# An antibody Fv against a YozE SAM-like domain

The starting design is an antibody Fv whose heavy chain (HC) and light chain (LC) both rest on the target, a YozE SAM-like domain-containing protein from Metalysinibacillus. Every structure and effect here is computed, and none is measured.

Target: MNYTKYDYRFFAEVAEIIGKINGGNPKALMETSSFYEMYEEDINFVQHYPPAYWADFIIEECENSGCLART

Starting design: VH: QVQLQQSGAELAKPGASVNLSCKASGYTFTVSQMHWVKQRPGQGLEWIGYILRLSGYSSYNQQFKDKATLTADKSSSTAYMQLSRLTYEDSSVYYCARIDPMYTDGDDESNVWGTGTTVTVSS VL: DVLMTQIPLSLPVSLGDQASISCRSSQNILHSNGNTFLEWYLQKPGQSPKLLIYKVSNLYSGVPDRFSGSGSGTDFTLKISRVEAEDLGVYYCFQDTGDSFTFGSGTKLEIK

In silico complex, binder last:
């Protein structure tokens, strides 16, 4: 799937919020979470929630699954 | 095992403010999204809002936007609600709840409610 | 701004009866990904609400299979095939559209 400028802005905002919360590697956390899979499945659904929602979602999911950046 | 521990009953006068707390325990992971719900005696459930405890983002029912303020402590699993300019109509039980309809999967940890905090406003 | 209307407000039954409770939303709550985040809760006197059904029709942990949920779009139904004493209380539907979270008005299931 080819992402637009708006998609990349959304990703950047999610990553910025993740970085402020726990300071890890936001890109790695986003990639190891289900975020991009969900985004590619339905962009409109994902963008219906604010970037802050997804930042919290990604961190919570990775802590529950034991992401490499957090184990 | 998983519990939401709510602060104790509050007795307040009209015009005052009260602060309610909700601490998650028994979880082995971070619990971020926390909802608040009002129930007046003998009445139905009213959704107040939710807070994302990690980012501090909050969203409110329009009816409660000037009544309730949601905050969280990032270093603990604790969410807070301040009720301001209390009136007799604010006398209710206030629940905190871990509600996330997208994540609900039949796991008994995916939907958990506190036992409620009774707030009584009287002169 | 999604309103959830429940019918009936009170449902008197005899034990062993089938019960049916309706919930109607003021607008379609289907998400673009095909999910409908519609839940049913039971609140017994003096207790916190307990989740029964999530995503319209899925039973939550520990909920007996005499409960079932159905519906789509704006119209949703909770059914109890054979009412038992432990089923008495107030039932609420609840919706999440991302923009809005709303409880229904409640339906009291009580003995005739």
């Amino acid at each position: 799937m080819n992402y637009t400028k708006y998609d990349y802005r959304f990703f950047a905002e999610v990553a910025e919020i993740i970085g402020k919360i726990n300071g890890g590697n936001p890109k790695a956390l986003m990639e190891t979470s289900s975020f991009y899979e969900m985004y590619e499945e339905d962009i409109n659904f994902v963008q219906h929630y604010p970037p802050a929602y997804w930042a919290d979602f990604i961190i919570e999911e990775c802590e529950n699954s034991g992401c490499l950046a957090r184990t | 095992q998983v519990q939401l521990q709510q602060s104790g009953a509050e007795l307040a006068k009209p015009g005052a403010s009260v602060n309610l707390s909700c601490k998650a325990s028994g979880y082995t992971f971070t619990v971020s999204q926390m909802h608040w719900v009002k129930q007046r005696p003998g009445q139905g459930l009213e959704w107040i809002g939710y807070i994302l405890r990690l980012s501090g983002y909050s969203s409110y029912n329009q009816q409660f936007k000037d009544k309730a303020t949601l905050t969280a402590d990032k270093s603990s699993s604790t969410a807070y609600m301040q009720l301001s300019r209390l009136t007799y109509e604010d006398s209710s039980v206030y629940y905190c709840a871990r509600i996330d309809p997208m994540y609900t999967d039949g796991d008994d940890e995916s939907n958990v409610w506190g036992t409620g905090t009774t707030v009584t406003v009287s002169s | 701004d999604v309103l959830m209307t429940q019918i009936p407000l009170s449902l008197p039954v005899s034990l062993g009866d089938q019960a049916s409770i309706s919930c109607r939303s003021s607008q379609n709550i289907l998400h673009s990904n095909g999910n409908t985040f519609l839940e049913w809760y039971l609140q017994k006197p003096g207790q916190s609400p307990k989740l029964l059904i999530y995503k319209v029709s899925n039973l939550y942990s520990g909920v007996p299979d005499r409960f079932s949920g159905s519906g789509s779009g704006t119209d949703f139904t909770l059914k109890i095939s054979r009412v038992e004493a432990e089923d008495l209380g107030v039932y609420y539907c609840f919706q999440d559209t991302g923009d809005s979270f709303t409880f229904g008005s409640g339906t009291k299931l009580e003995i005739k």

Numbering is sequential along each chain; residues without HC or LC are the target's. HC Ser32, HC Leu54 and HC Ser55 hydrogen-bond to Asp56, and HC Arg98 forms a salt bridge with Glu60. HC Met102 lies against Phe45, Tyr53 and Trp54, while the first LC loop meets Asp42 and Phe45. Each mutant is compared with the parent sequence, the best design so far.

## 1. Mutant LC p.Gly98Ser

What does adding a small polar side chain do? Predicted binding is about level, so the parent sequence stays. Glycine grazes His48 and Tyr49, serine only His48. Elsewhere, HC Arg53 gains a salt bridge to Glu60 while HC Ser32 loses its bond to Asp56.

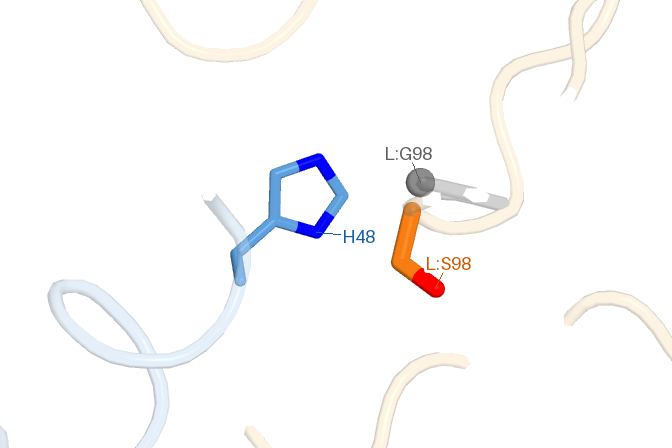
LC p.Gly98Ser near His48, with the old binder laid onto the new pose, the old side chain gray, the new orange and the target blue. Only one of the repeated predictions is pictured each time, with dashes for its possible hydrogen bonds; the description keeps to bonds found in a majority of the models.

## 2. Mutant HC p.Leu54Pro / LC p.Asp99Asn

How do a proline and a lost charge fare? The mutant comes out far behind in the prediction and is dropped. It cannot be placed reliably. HC Leu54 contacts Ile21 and Ile59 and bonds to Asp56 through its backbone, whereas LC Asp99 only brushes His48. Proline lacks a backbone NH, making it the likelier cause.

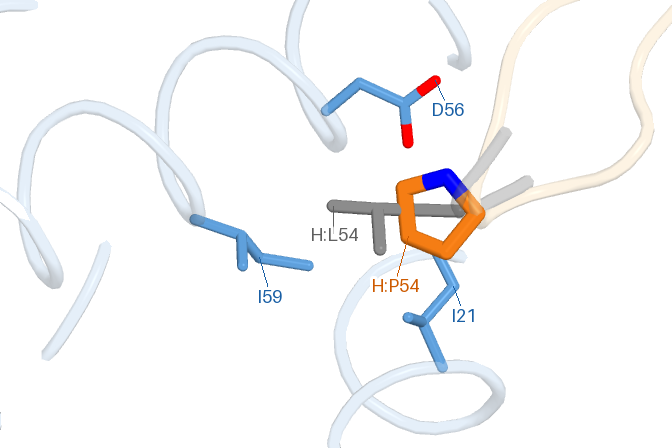
HC p.Leu54Pro with Ile21, Asp56 and Ile59.

## 3. Mutant HC p.Met102Trp

What follows from a large ring in the third HC loop? The prediction hardly moves, and methionine stays. Tryptophan adds Met38 and Phe57 to the existing contacts with Phe45, Tyr53 and Trp54. Losses elsewhere, including LC His31 against Phe45, may offset this.

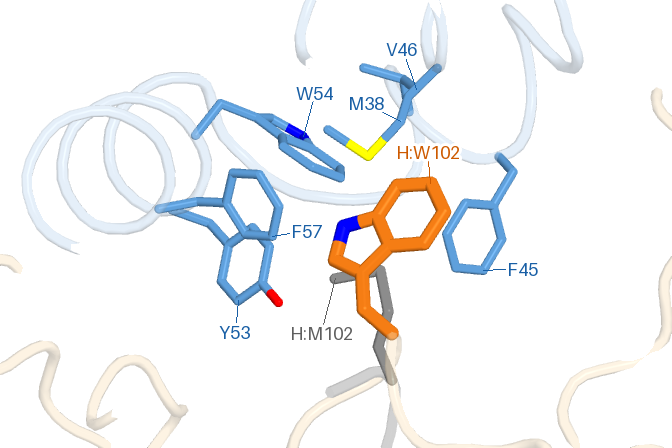
HC p.Met102Trp with Met38, Phe45, Tyr53, Trp54 and Phe57.

## 4. Mutant HC p.Gln33Phe / HC p.Leu52Asn

What if one site turns aromatic and another polar? This is a far poorer predicted binder, and it is discarded. No dependable pose emerges. In the parent sequence, HC Gln33 skims Tyr53 and HC Leu52 covers Ala52, Tyr53 and Asp56. Asparagine may suit that largely nonpolar patch badly, but neither mutation is isolated.

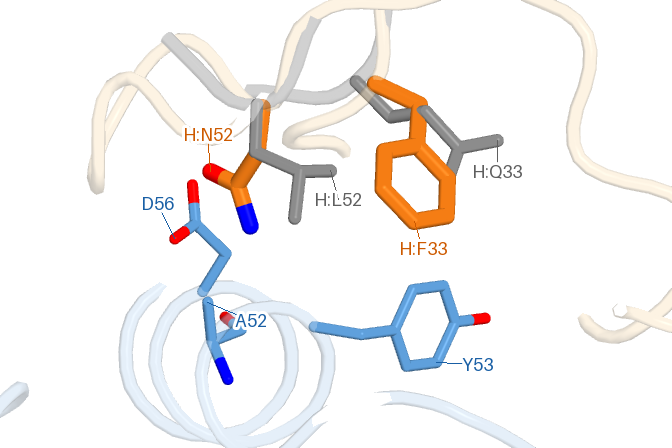
HC p.Gln33Phe / HC p.Leu52Asn laid onto the earlier pose, with Ala52, Tyr53 and Asp56.

## 5. Mutant HC p.Tyr103Arg

What does trading a ring for a positive charge do? It is predicted to strengthen binding, giving a new parent sequence. Tyrosine lies against Phe57, but arginine has no lasting contact. HC Val31 takes up Phe57, and HC Arg53 bonds to Asp56 and Glu60. Mutant 1 gains those same bonds without benefit, so contacts explain little; positive charge may simply suit this acidic target.

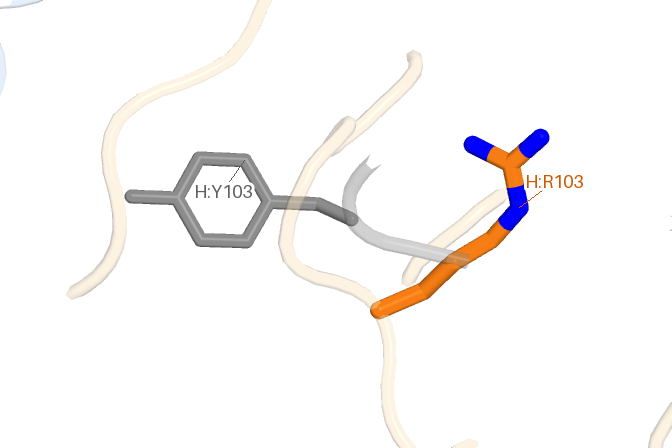
HC p.Tyr103Arg, with the old binder laid onto the new pose and no target residue close enough to draw.

## 6. Mutant HC p.Val31Pro / HC p.Ser55Gly

What comes of stiffening one loop and loosening another? The pair is predicted to diminish binding greatly and is not kept. HC Val31 touches Tyr53, Asp56, Phe57 and Glu60, while proline only grazes Glu60. Glycine loses the hydrogen bonds from HC Ser55 to Asp56. Either loss could matter.

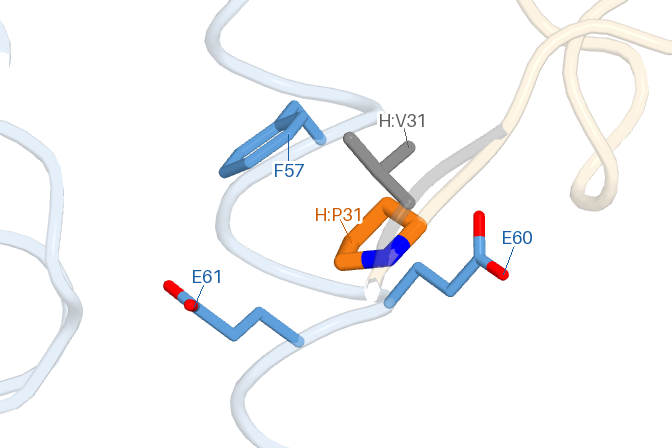
HC p.Val31Pro near Phe57, Glu60 and Glu61, with the old binder laid onto the new pose.

## 7. Mutant HC p.Leu52Ile / LC p.Gly98Thr

How do two beta-branched residues fare? The mutant is inferior by the score and is set aside. Isoleucine keeps Ala52 and Tyr53 and adds Asp56, but threonine loses the backbone bond that LC Gly98 now makes to His48. HC Ser55 also loses a bond to Asp56. These polar losses may outweigh the added packing.

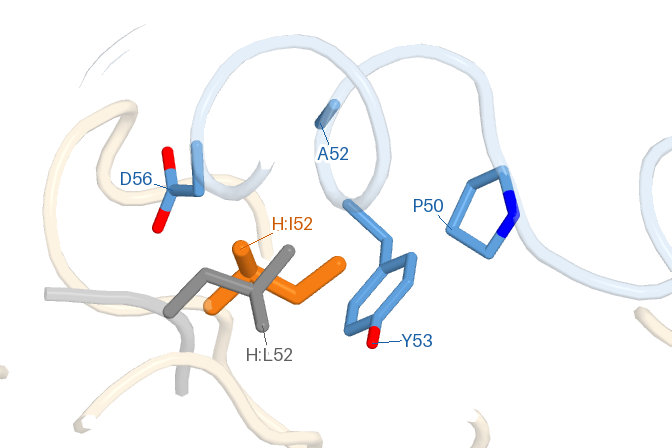
HC p.Leu52Ile with Pro50, Ala52, Tyr53 and Asp56.

## 8. Mutant HC p.Thr30Arg / HC p.Gln33Phe

What happens with two larger residues in the first HC loop? The mutant comes out ahead in the prediction and becomes the parent sequence. Arginine, like threonine, only brushes Glu60. Phenylalanine settles against Tyr49 and Tyr53, where glutamine only skims Tyr49. Aromatic packing probably helps, though the charge may too. This also casts suspicion on HC Asn52 in mutant 4.

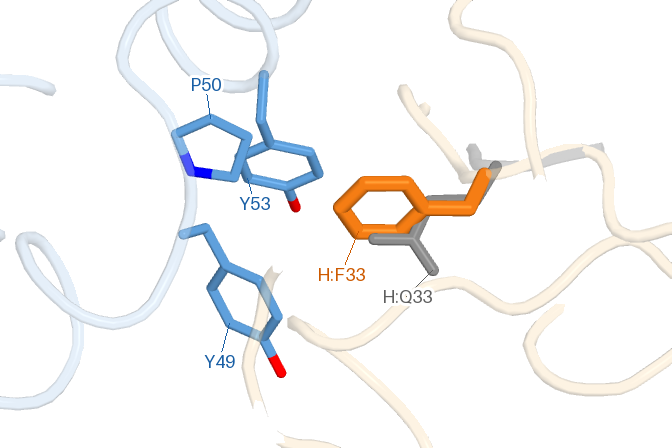
HC p.Gln33Phe with Tyr49, Pro50 and Tyr53.

## 9. Mutant HC p.Met102Phe / HC p.Arg103Lys

How does the third HC loop take these replacements? They yield a better predicted binder, and both are carried forward. Methionine here contacts only Phe45; phenylalanine also reaches Met38, Tyr53, Trp54 and Phe57. Neither arginine nor lysine holds a steady contact. Tryptophan reaches the same residues without gain in mutant 3, so ring size, the changed background or the lysine may make the difference.

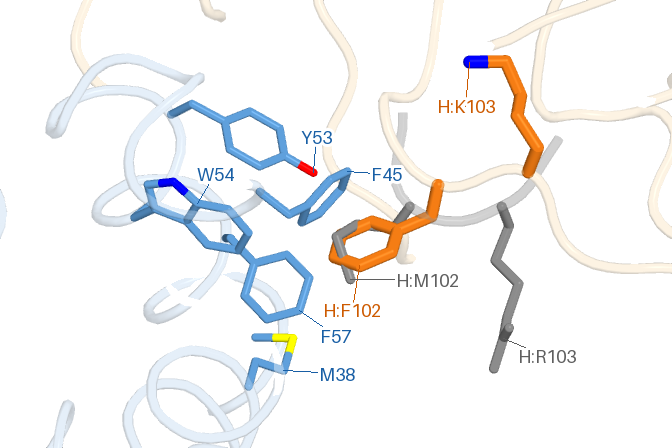
HC p.Met102Phe / HC p.Arg103Lys with Met38, Phe45, Tyr53, Trp54 and Phe57.

## 10. Mutant LC p.Ile29Leu / LC p.Phe37Tyr

What do two conservative swaps do? They are predicted to weaken binding, and the parent sequence stands. LC position 29 stays clear of the target, and either ring at LC position 37 meets Phe45 and His48. HC Phe29 loses Asn64 while LC His31 gains Asn44, which does not clearly explain the decline.

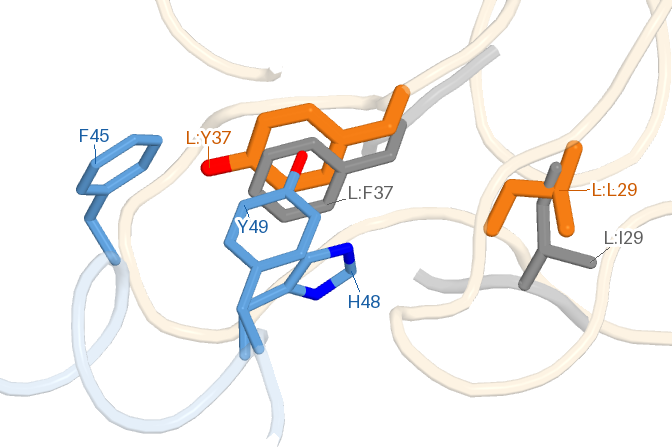
LC p.Ile29Leu / LC p.Phe37Tyr with Phe45, His48 and Tyr49.

## 11. Mutant HC p.Val31Pro / HC p.Ser32Ala

How does proline fare beside alanine? The prediction is essentially unchanged, and neither is adopted. Proline keeps valine's packing and adds a backbone bond to Tyr53. Alanine grazes Tyr53, where serine has no steady contact. Proline's acceptability here points toward HC Gly55 as the trouble in mutant 6, although the backgrounds differ.

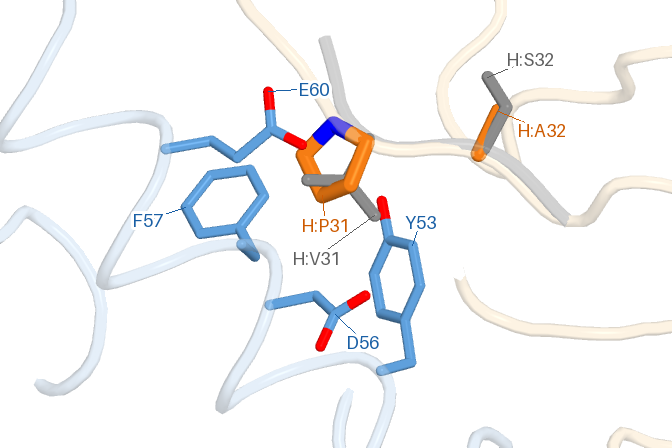
HC p.Val31Pro / HC p.Ser32Ala with Tyr53, Asp56, Phe57 and Glu60.

## 12. Mutant HC p.Val31Thr / HC p.Phe33Gln

What if the first HC loop becomes more polar? The mutant falls far behind in the prediction and is dropped. Threonine gives up valine's packing against Tyr53 but hydrogen-bonds to Tyr53, Asp56 and Glu60. Glutamine only brushes the tyrosines, whereas HC Phe33 covers Tyr49, Pro50 and Tyr53. The new bonds apparently cannot replace nonpolar contact.

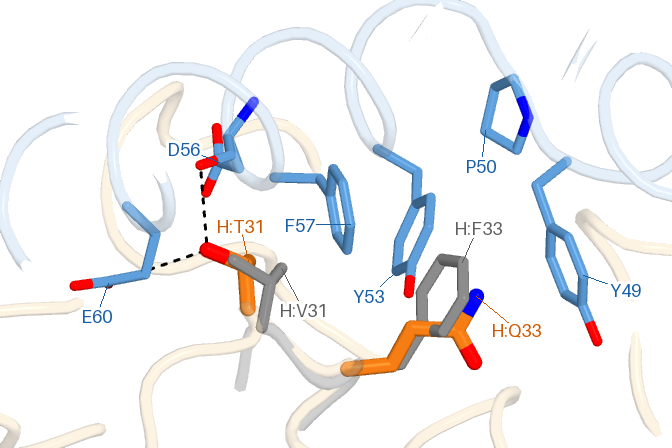
HC p.Val31Thr / HC p.Phe33Gln with Tyr49, Pro50, Tyr53, Asp56 and Glu60.

## 13. Mutant HC p.Leu54Met / HC p.Tyr57Ile

What comes of exchanging hydrophobic shapes in the second HC loop? Predicted binding weakens, so the parent sequence remains. Methionine retains Asp56 and Ile59 but loses leucine's contacts with Ile21 and Glu60. Isoleucine keeps Ala52 and trades Pro50 for Ile17. Shape seems to matter beyond hydrophobicity.

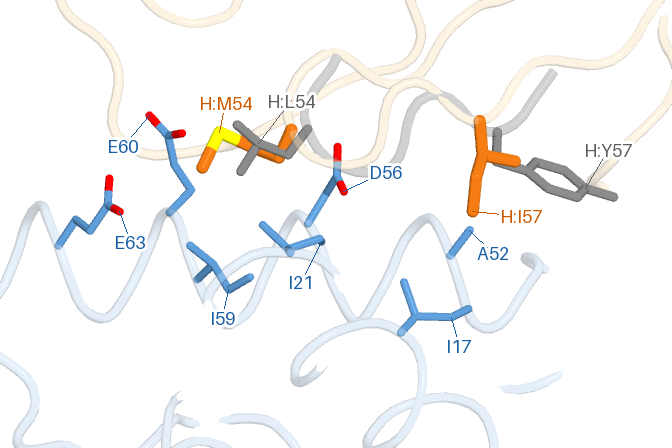
HC p.Leu54Met / HC p.Tyr57Ile with Ile17, Ile21, Ala52, Asp56, Ile59 and Glu60.

## 14. Mutant HC p.Phe33Leu / LC p.Gly98Asp

How do a leucine and an added acid fare? The result is far inferior by the score and is discarded. Leucine holds Tyr49 and Tyr53 but loses Pro50. Both LC position 98 and LC Asp96 lose backbone bonds to His48. Reduced packing, a disturbed loop or repulsion from the acidic target could each contribute.

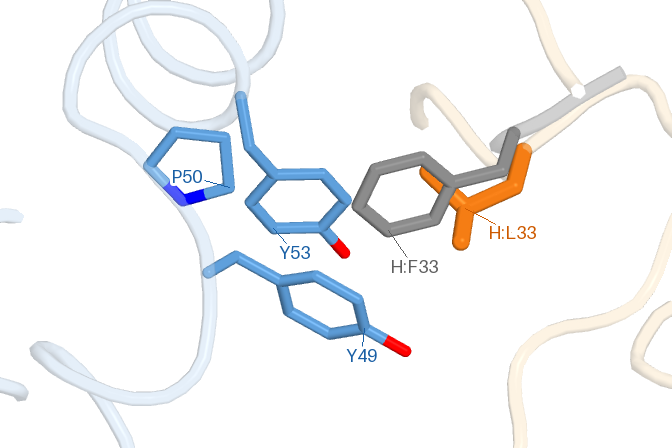
HC p.Phe33Leu with Tyr49, Pro50 and Tyr53.

## 15. Mutant HC p.Ser55Phe / LC p.Gly98Ala

What if two small residues grow? This is predicted to diminish binding sharply, and neither is kept. Phenylalanine adds Ile17, Lys20 and Ala52 but loses serine's side-chain bond to Asp56. Alanine touches His48 without glycine's backbone bond. Again, extra packing seems a poor exchange for these hydrogen bonds.

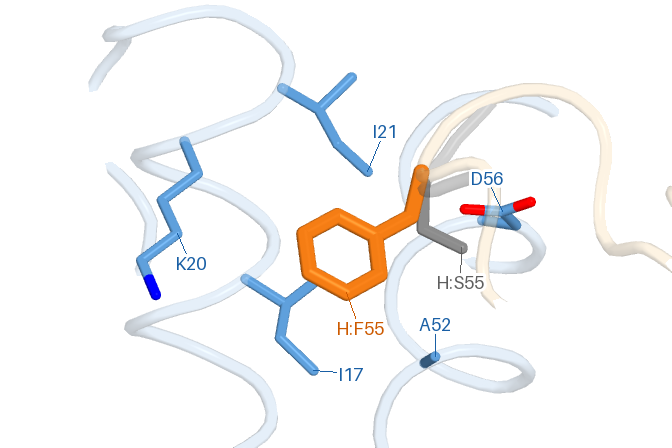
HC p.Ser55Phe with Ile17, Lys20, Ile21, Ala52 and Asp56.

## What the target wants

The best design is mutant 9, carrying HC p.Thr30Arg / HC p.Gln33Phe / HC p.Met102Phe / HC p.Tyr103Lys. It is a far better predicted binder than the start, with a confidently modelled interface.

Final design: VH: QVQLQQSGAELAKPGASVNLSCKASGYTFRVSFMHWVKQRPGQGLEWIGYILRLSGYSSYNQQFKDKATLTADKSSSTAYMQLSRLTYEDSSVYYCARIDPFKTDGDDESNVWGTGTTVTVSS VL: DVLMTQIPLSLPVSLGDQASISCRSSQNILHSNGNTFLEWYLQKPGQSPKLLIYKVSNLYSGVPDRFSGSGSGTDFTLKISRVEAEDLGVYYCFQDTGDSFTFGSGTKLEIK

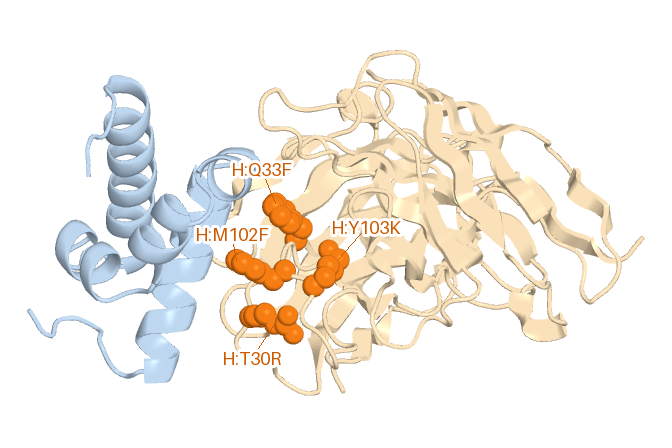
The final complex, with the target pale blue, the binder pale orange and side chains that differ from the start as orange spheres.

The predictions favor aromatic cover for the target's aromatic face: HC Phe33 on Tyr49, Pro50 and Tyr53, and HC Phe102 among Met38, Phe45, Tyr53, Trp54 and Phe57. Compact nonpolar residues suit HC position 31, leucines suit HC positions 52 and 54, and HC Tyr57 covers Pro50 and Ala52.

They also favor precise polar partners: HC Ser55 and the neighbouring backbone for Asp56, HC Arg53 for Glu60, and LC His31, LC Asp96 and LC Gly98 for His48, with LC Phe37 alongside. A basic residue appears welcome at HC position 103, even without direct contact.

Most mutations come in pairs, so individual blame is uncertain. Still, the predictions argue against proline at HC position 54, a polar residue at HC position 52, removing the HC Phe33 ring, and buying extra packing at the cost of hydrogen bonds to Asp56 or His48.